# Tuning a minibinder against a thioesterase domain

Our target is a thioesterase domain-containing protein, and we approach it with a 66-residue minibinder.

Target sequence: MTTLWISHTQPRRIRRSPPHHPSCIHASTLVYKAVCTMQVTIRPHHLAANGYLHAGTVVTLADTACGFGCLASLPEGAHNFTTIELKSNFLRTATSGRLRATATLVHGGRRTQVWDATVVDDDERTLALFRCTQMLLYPK

Starting binder: EITVTLNAGAANSPRARLLRALLRALEEGGSEDELEEAAARFGFSPEQRKAMIDFVVRIYRLFSDQ

Modelled complex:
């Protein structure tokens, strides 16, 4: 069972005062390159038995950010995607605070997309590197 | 809490606007029927709307279930 959370319990504060400048991420210099950021607060069920962050939680957050970016960046005619490959390298762990996955479009083809994502903690330390390939689905 | 930020051109695309509208509707307690009605205002095909709705609903379920 996936233990990933994106909390809706703090909409009032998180929505108005993000850890990053809201306008900076939204209006970045990557005008033609899609970037998708997702964030979750670490909860006890995200931790493995050894007390460190579950690898599955990190992968799920990164994969979801890439999927959202893929849907927002579908080329004309495509209606969906399916992930055909993913890889993650776990560099650090965390036990508390927030996780932020930033997904960046690396290749936007007609048949496939490749997305990179990094997962960081509140101190901007990289916890994981992630890459996935999505196959794009067209009608008929 | 779901915070989704799409950058630059993709951030202003009709797809990005629809996806953000669907996320907002879910955060405000909208049903799947209300999501389908909201999505119908956009000029996407039924398959495209369904894919975006299904993805957003899945994200919400991942984070609302215990």
């Amino acid at each position: 069972m996936t233990t990933l959370w994106i909390s809706h319990t703090q909409p009032r504060r998180i929505r108005r005062s993000p850890p990053h400048h809201p306008s900076c991420i939204h209006a970045s210099t990557l005008v033609y390159k899609a970037v998708c950021t997702m964030q979750v607060t670490i909860r006890p069920h995200h931790l493995a038995a050894n007390g460190y962050l579950h690898a599955g939680t990190v992968v799920t957050l990164a994969d979801t950010a890439c999927g959202f970016g893929c849907l927002a960046s579908l080329p004309e005619g495509a209606h969906n995607f399916t992930t055909i490959e993913l890889k993650s390298n776990f560099l650090r762990t965390a036990t508390s605070g927030r996780l932020r996955a930033t997904a960046t479009l690396v290749h936007g083809g007609r048949r496939t997309q490749v997305w990179d994502a990094t997962v960081v903690d509140d101190d901007e330390r990289t916890l994981a590197l992630f890459r996935c390939t999505q196959m794009l689905l067209y009608p008929k | 809490e779901i915070t989704v930020t799409l950058n630059a051109g993709a951030a202003n695309s009709p797809r990005a606007r629809l996806l953000r509208a669907l996320l907002r509707a879910l955060e405000e307690g909208g049903s799947e029927d209300e999501l389908e009605e909201a999505a119908a205002r956009f000029g996407f095909s039924p398959e495209q709307r369904k894919a975006m709705i299904d993805f957003v609903v899945r994200i919400y379920r991942l984070f609302s279930d215990q």

The site combines an exposed strand, around target V35 to T41, with a neighboring helix that carries target T60, T64, F68, L71 and A72. The binder lays its own strand alongside the first and brings two helices against the second.

Every structure and binding effect here is a model's prediction, and none is an experimental finding. Each round alters the best binder so far, which we call the parent.

## Round 1: T5->S

The predicted binding call for T5->S is essentially no change. The binder settles somewhat differently, but position 5 keeps its backbone hydrogen bond with target T37, which does not need threonine's methyl group. We keep the parent.

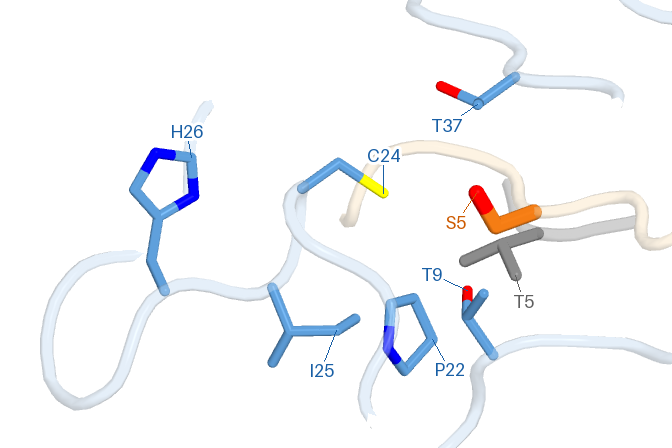
T5->S near target T37, C24 and I25, with the old side chain gray, the new one orange and target residues blue. In every panel, a dashed line is a polar contact in that particular model; only those that persist from model to model count as bonds in the text.

## Round 2: E47->L

With E47->L, predicted binding goes up. The glutamate rests against target H79, while leucine reaches both H79 and P139. A nonpolar side chain plausibly suits these two rings better than a charged one. L47 is carried forward.

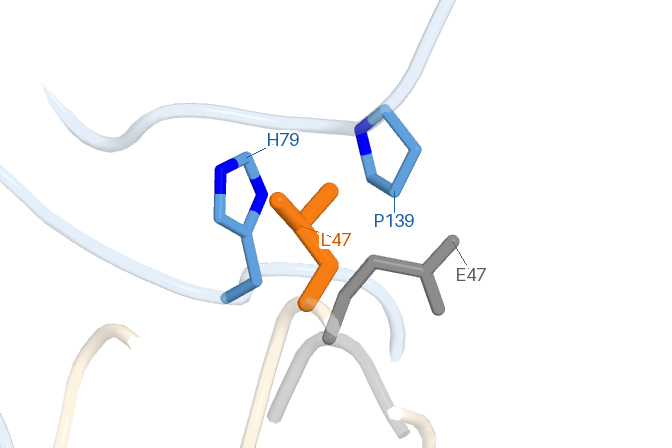
E47->L beside target H79 and P139.

## Round 3: L62->F and D65->G

The variant with L62->F and D65->G is predicted to bind more strongly than the parent. At the end of the binder's third helix, phenylalanine turns a glancing contact with target T60 into real packing. Glycine hydrogen-bonds through its backbone to target H45, which aspartate only grazed. Binder F63 gains backbone bonds to target H45 and H46, although some packing on target T64 and F68 goes. We keep both substitutions, without knowing which matters more.

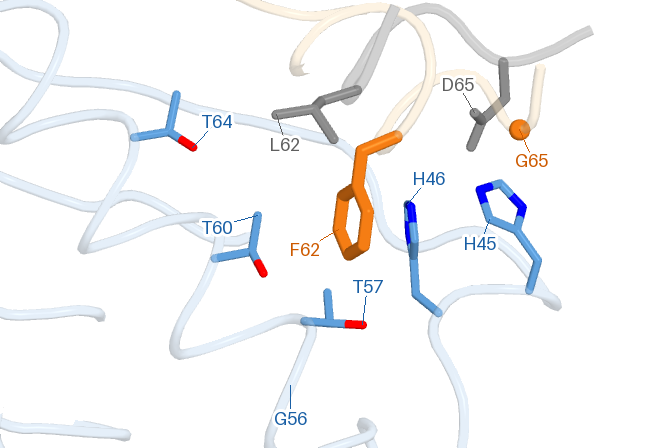
L62->F and D65->G with target H45, H46, T57 and T60.

## Round 4: L6->F and F63->E

Once L6->F and F63->E are introduced, the modelled interaction weakens. Binder F63 was nestled among target M38, V40, T60 and L61, whereas glutamate only brushes target H45. The binder moves, and its strand residue 6 keeps target A72 but loses C36. A charge in a largely nonpolar pocket is a plausible cause, though the two changes are entangled. The parent stays.

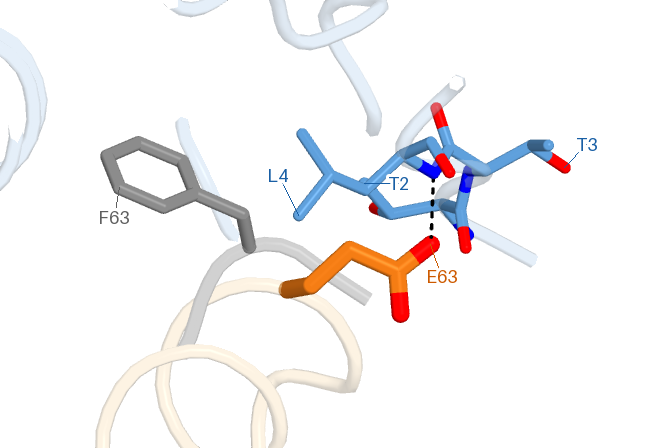
F63->E near target T2, T3 and L4, with the old binder laid onto the new pose.

## Round 5: A8->V

A8->V gives a binder predicted to be on par with the parent. Alanine in this loop has no lasting contact; valine adds a backbone bond with target V35 and touches target A72. The contacts don't explain why this brings no gain, and we retain alanine.

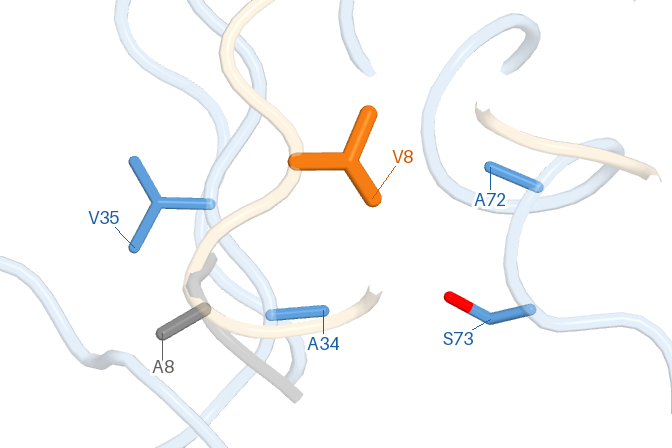
A8->V near target V35 and A72, with the old binder laid onto the new pose.

## Round 6: L19->I

The computed call for L19->I is a loss. From the binder's first helix, leucine spans target F68, L71 and A72. Isoleucine reaches only F68, and binder L23 loses its own contact with that ring. Branching closer to the backbone seems to fit this surface less well, so leucine stays.

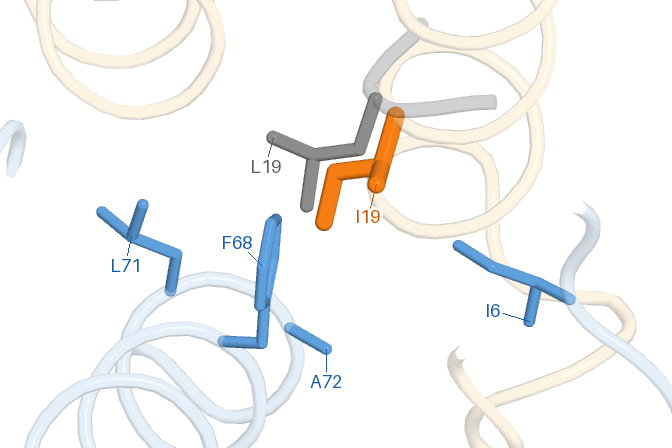
L19->I facing target F68, L71 and A72.

## Round 7: S13->F

With S13->F, predicted binding stays about where it was. The loop serine skims target A72, and phenylalanine finds no stable partner, although binder N12 now meets A72. The extra nonpolar surface apparently goes unused. We keep the parent.

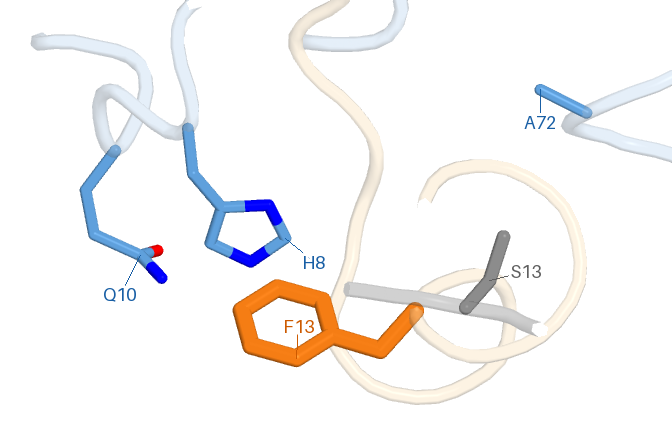
S13->F with target H8, Q10 and A72.

## Round 8: R20->K and F55->Y

The R20->K and F55->Y variant is expected to bind about as strongly as the parent. In the third helix, tyrosine preserves phenylalanine's contacts with target T64, G67, F68, L71 and F81, and adds a hydrogen bond to the backbone of T64. Lysine trades target I6 for L4, and binder R15 loses a bond to target A78. Either ring seems to fit at 55, but neither substitution is adopted.

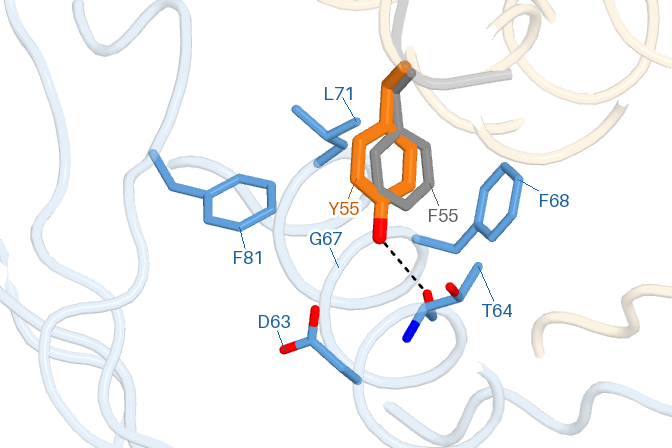
F55->Y among target T64, G67, F68, L71 and F81.

## Round 9: A11->V and F55->V

Once A11->V and F55->V are in place, the predicted interaction weakens sharply. Loop position 11 makes no lasting contact either way. Valine at 55, however, gives up everything the ring touched, and binder L19, L23 and F63 also lose contacts. The likely explanation is that valine is too short to fill this hollow. The parent stands.

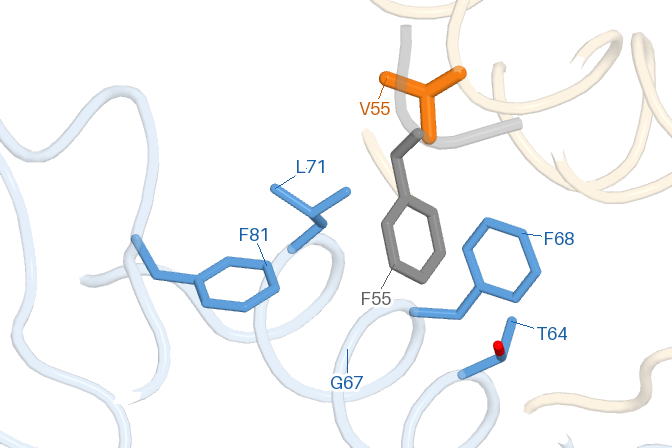
F55->V opposite target T64, F68, L71 and F81.

## Round 10: T3->V and L6->F

T3->V with L6->F makes what is predicted to be a far better binder. Valine, a good strand former, keeps threonine's contact with target W5 and its backbone bond with target Q39. Phenylalanine holds target C36 and A72 and extends to F68, while binder N7 and I59 gain packing. We saw F6 in the poorer design of round 4, which suggests F63->E was the trouble there. Still, neither substitution is tested alone, so the credit is shared, and both go forward.

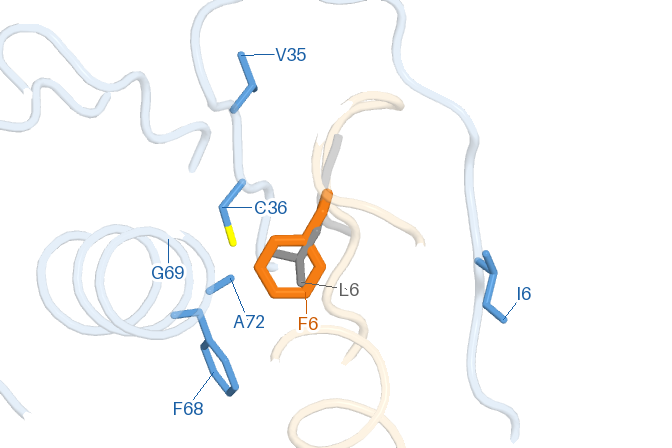
L6->F against target C36, F68 and A72.

## Round 11: V4->Q and F63->H

The predicted call for V4->Q with F63->H is a large loss. Glutamine still touches target M38 and F68, but puts a polar amide between nonpolar side chains. Histidine retains the backbone bonds to target H45 and H46, yet no longer reaches target M38 or V40. Binder N7 loses hydrogen bonds too. Added polarity at either position could be responsible, and we discard both.

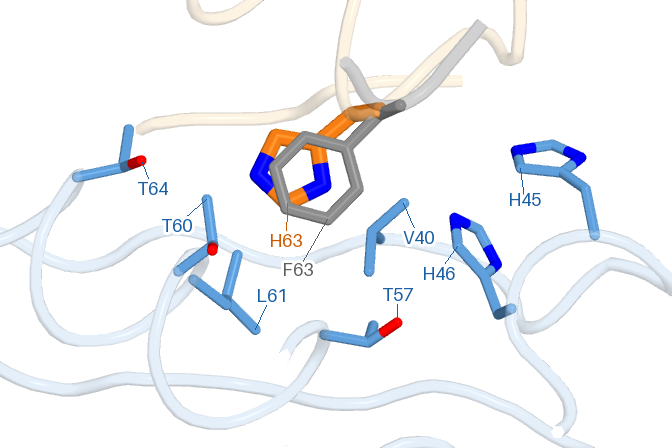
F63->H with target V40, H45, H46, T60 and L61.

## Round 12: N7->Q and R15->W

With N7->Q and R15->W, computed binding goes down. Asparagine, just past the binder's strand, hydrogen-bonds to the backbone of target K33 and V35; the longer glutamine merely leans on V35. In the first helix, tryptophan exchanges arginine's contacts with target A72 and L74 for L71. The lost bonds may matter, but we cannot separate the effects. The parent remains.

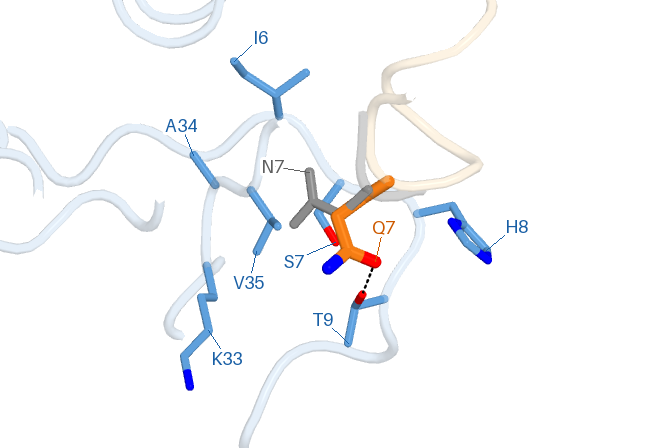
N7->Q beside target K33, A34 and V35.

## Round 13: L23->M

The L23->M variant is predicted to bind less strongly than the parent. This first-helix leucine has no persistent target contact in the parent. Methionine reaches target F68, but binder I59 loses it, so the new contact may simply displace a more useful one. We keep leucine.

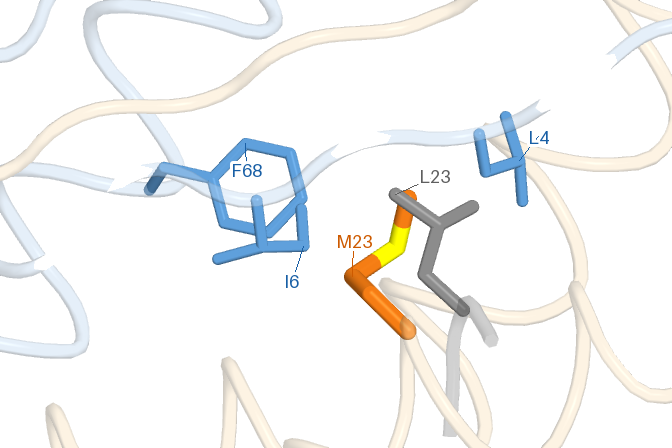
L23->M near target L4, I6 and F68.

## Round 14: V3->A and F62->M

Once V3->A and F62->M are introduced, the modelled interaction weakens greatly. Alanine keeps the backbone bond with target Q39 but falls short of target W5. Methionine holds target T60 but not T57, and binder F63 loses its bond to target H45. Both ends of the binder give up packing, and either might account for the drop. Neither change is kept.

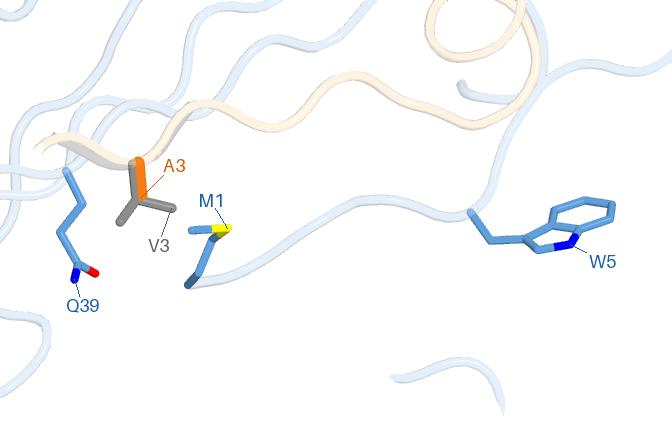
V3->A with target W5 and Q39.

## Round 15: F6->K

F6->K yields a binder predicted to be far poorer than the parent. Lysine keeps none of the ring's contacts with target C36, F68 and A72, and binder I2 and N7 lose contacts as well. This substitution comes alone, so we can infer that the pocket, which accepts leucine or phenylalanine, is a poor home for this charged side chain. F6 stays.

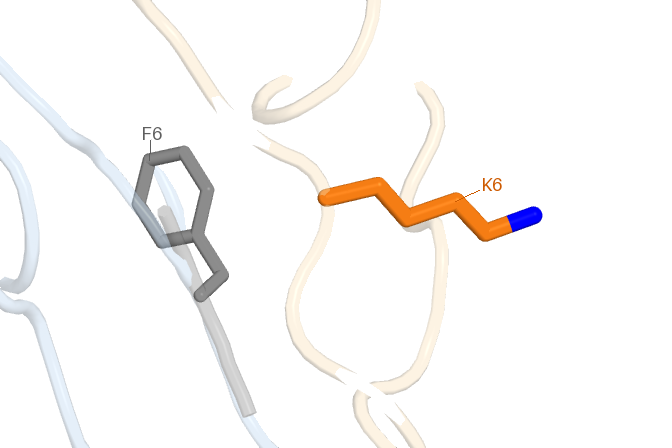
F6->K with the old binder laid onto the new pose and no target residue close enough to draw.

## Round 16: V4->P and S64->H

The computed call for V4->P with S64->H is a heavy loss. Position 64 only grazes target H45, before and after. Proline keeps target F68 but loses M38, and binder V3 loses its backbone bond with target Q39. Proline lacks an amide hydrogen and fits strands poorly, making it the likelier cause. We retain the parent.

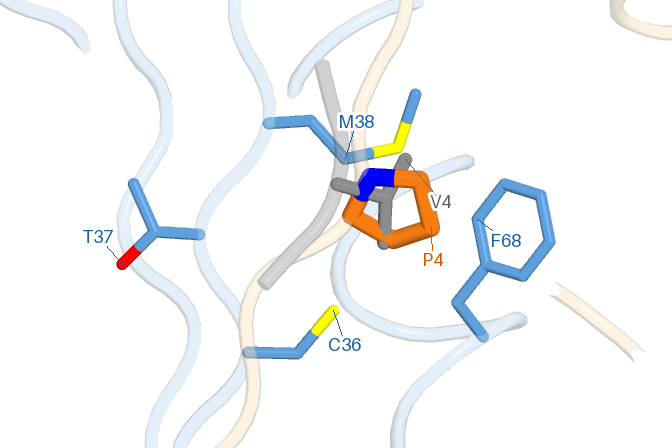
V4->P near target T37, M38 and F68.

## Round 17: F62->L and G65->E

With F62->L and G65->E, predicted binding falls steeply. Leucine loses target T57 and hardly meets T60, while glutamate forfeits glycine's backbone bond to target H45. This roughly reverses round 3 and supports the pairing of F62 with G65, again without separating them. Both stay as they were.

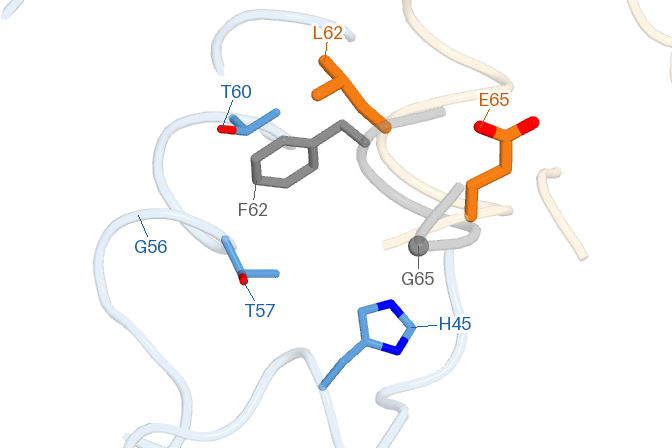
F62->L and G65->E with target H45, T57 and T60.

## Round 18: G9->S and A11->R

The G9->S and A11->R variant is predicted to bind more strongly than the parent. Where glycine had no lasting contact, serine rests against target Y32 and hydrogen-bonds to its backbone. Arginine, like the alanine before it, finds no regular partner, and binder R15 loses target A72. Serine offers the visible explanation, though arginine may contribute. Both are kept.

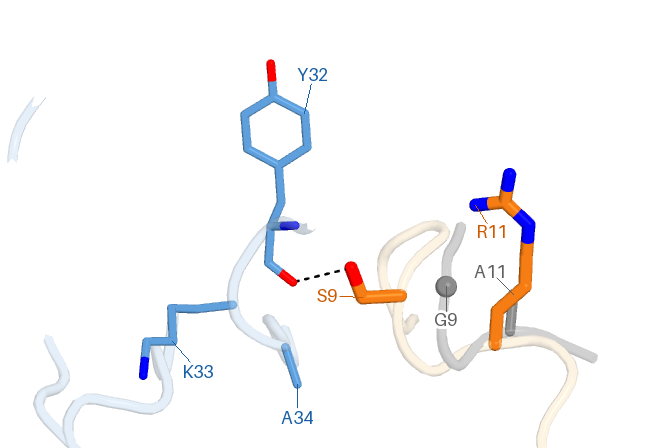
G9->S and A11->R near target Y32, K33 and A34.

## What the predictions favor

The best design overall comes from round 18 and carries T3->V, L6->F, G9->S, A11->R, E47->L, L62->F and D65->G. Its interface is modelled with confidence, and it is predicted to bind far better than the start.

Final binder: EIVVTFNASARNSPRARLLRALLRALEEGGSEDELEEAAARFGFSPLQRKAMIDFVVRIYRFFSGQ

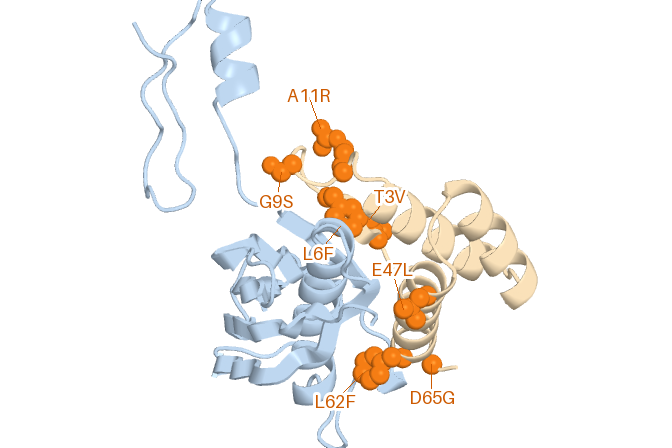
The final complex, with the target pale blue, the binder pale orange and side chains that differ from the start as orange spheres.

The predictions favor a binder strand paired with target V35 to Q39, with valines at binder positions 3 and 4, followed by N7 and S9 bonding to the target's backbone. Around target F68, they favor nonpolar side chains that fit closely: F6, L19, I59 and an aromatic ring at 55. Binder L47 suits target H79 and P139. At the binder's tail, F62 and F63 cover target T60 and its neighbors, while backbone groups, including that of G65, engage target H45 and H46.

They disfavor lysine at binder position 6 and, judging from paired substitutions, polar residues at 4 or 63, proline in the strand and smaller side chains at 3, 55 or 62. Added bulk at 8 or 13 brings no predicted gain, and a new contact with target F68 may do harm if it displaces another.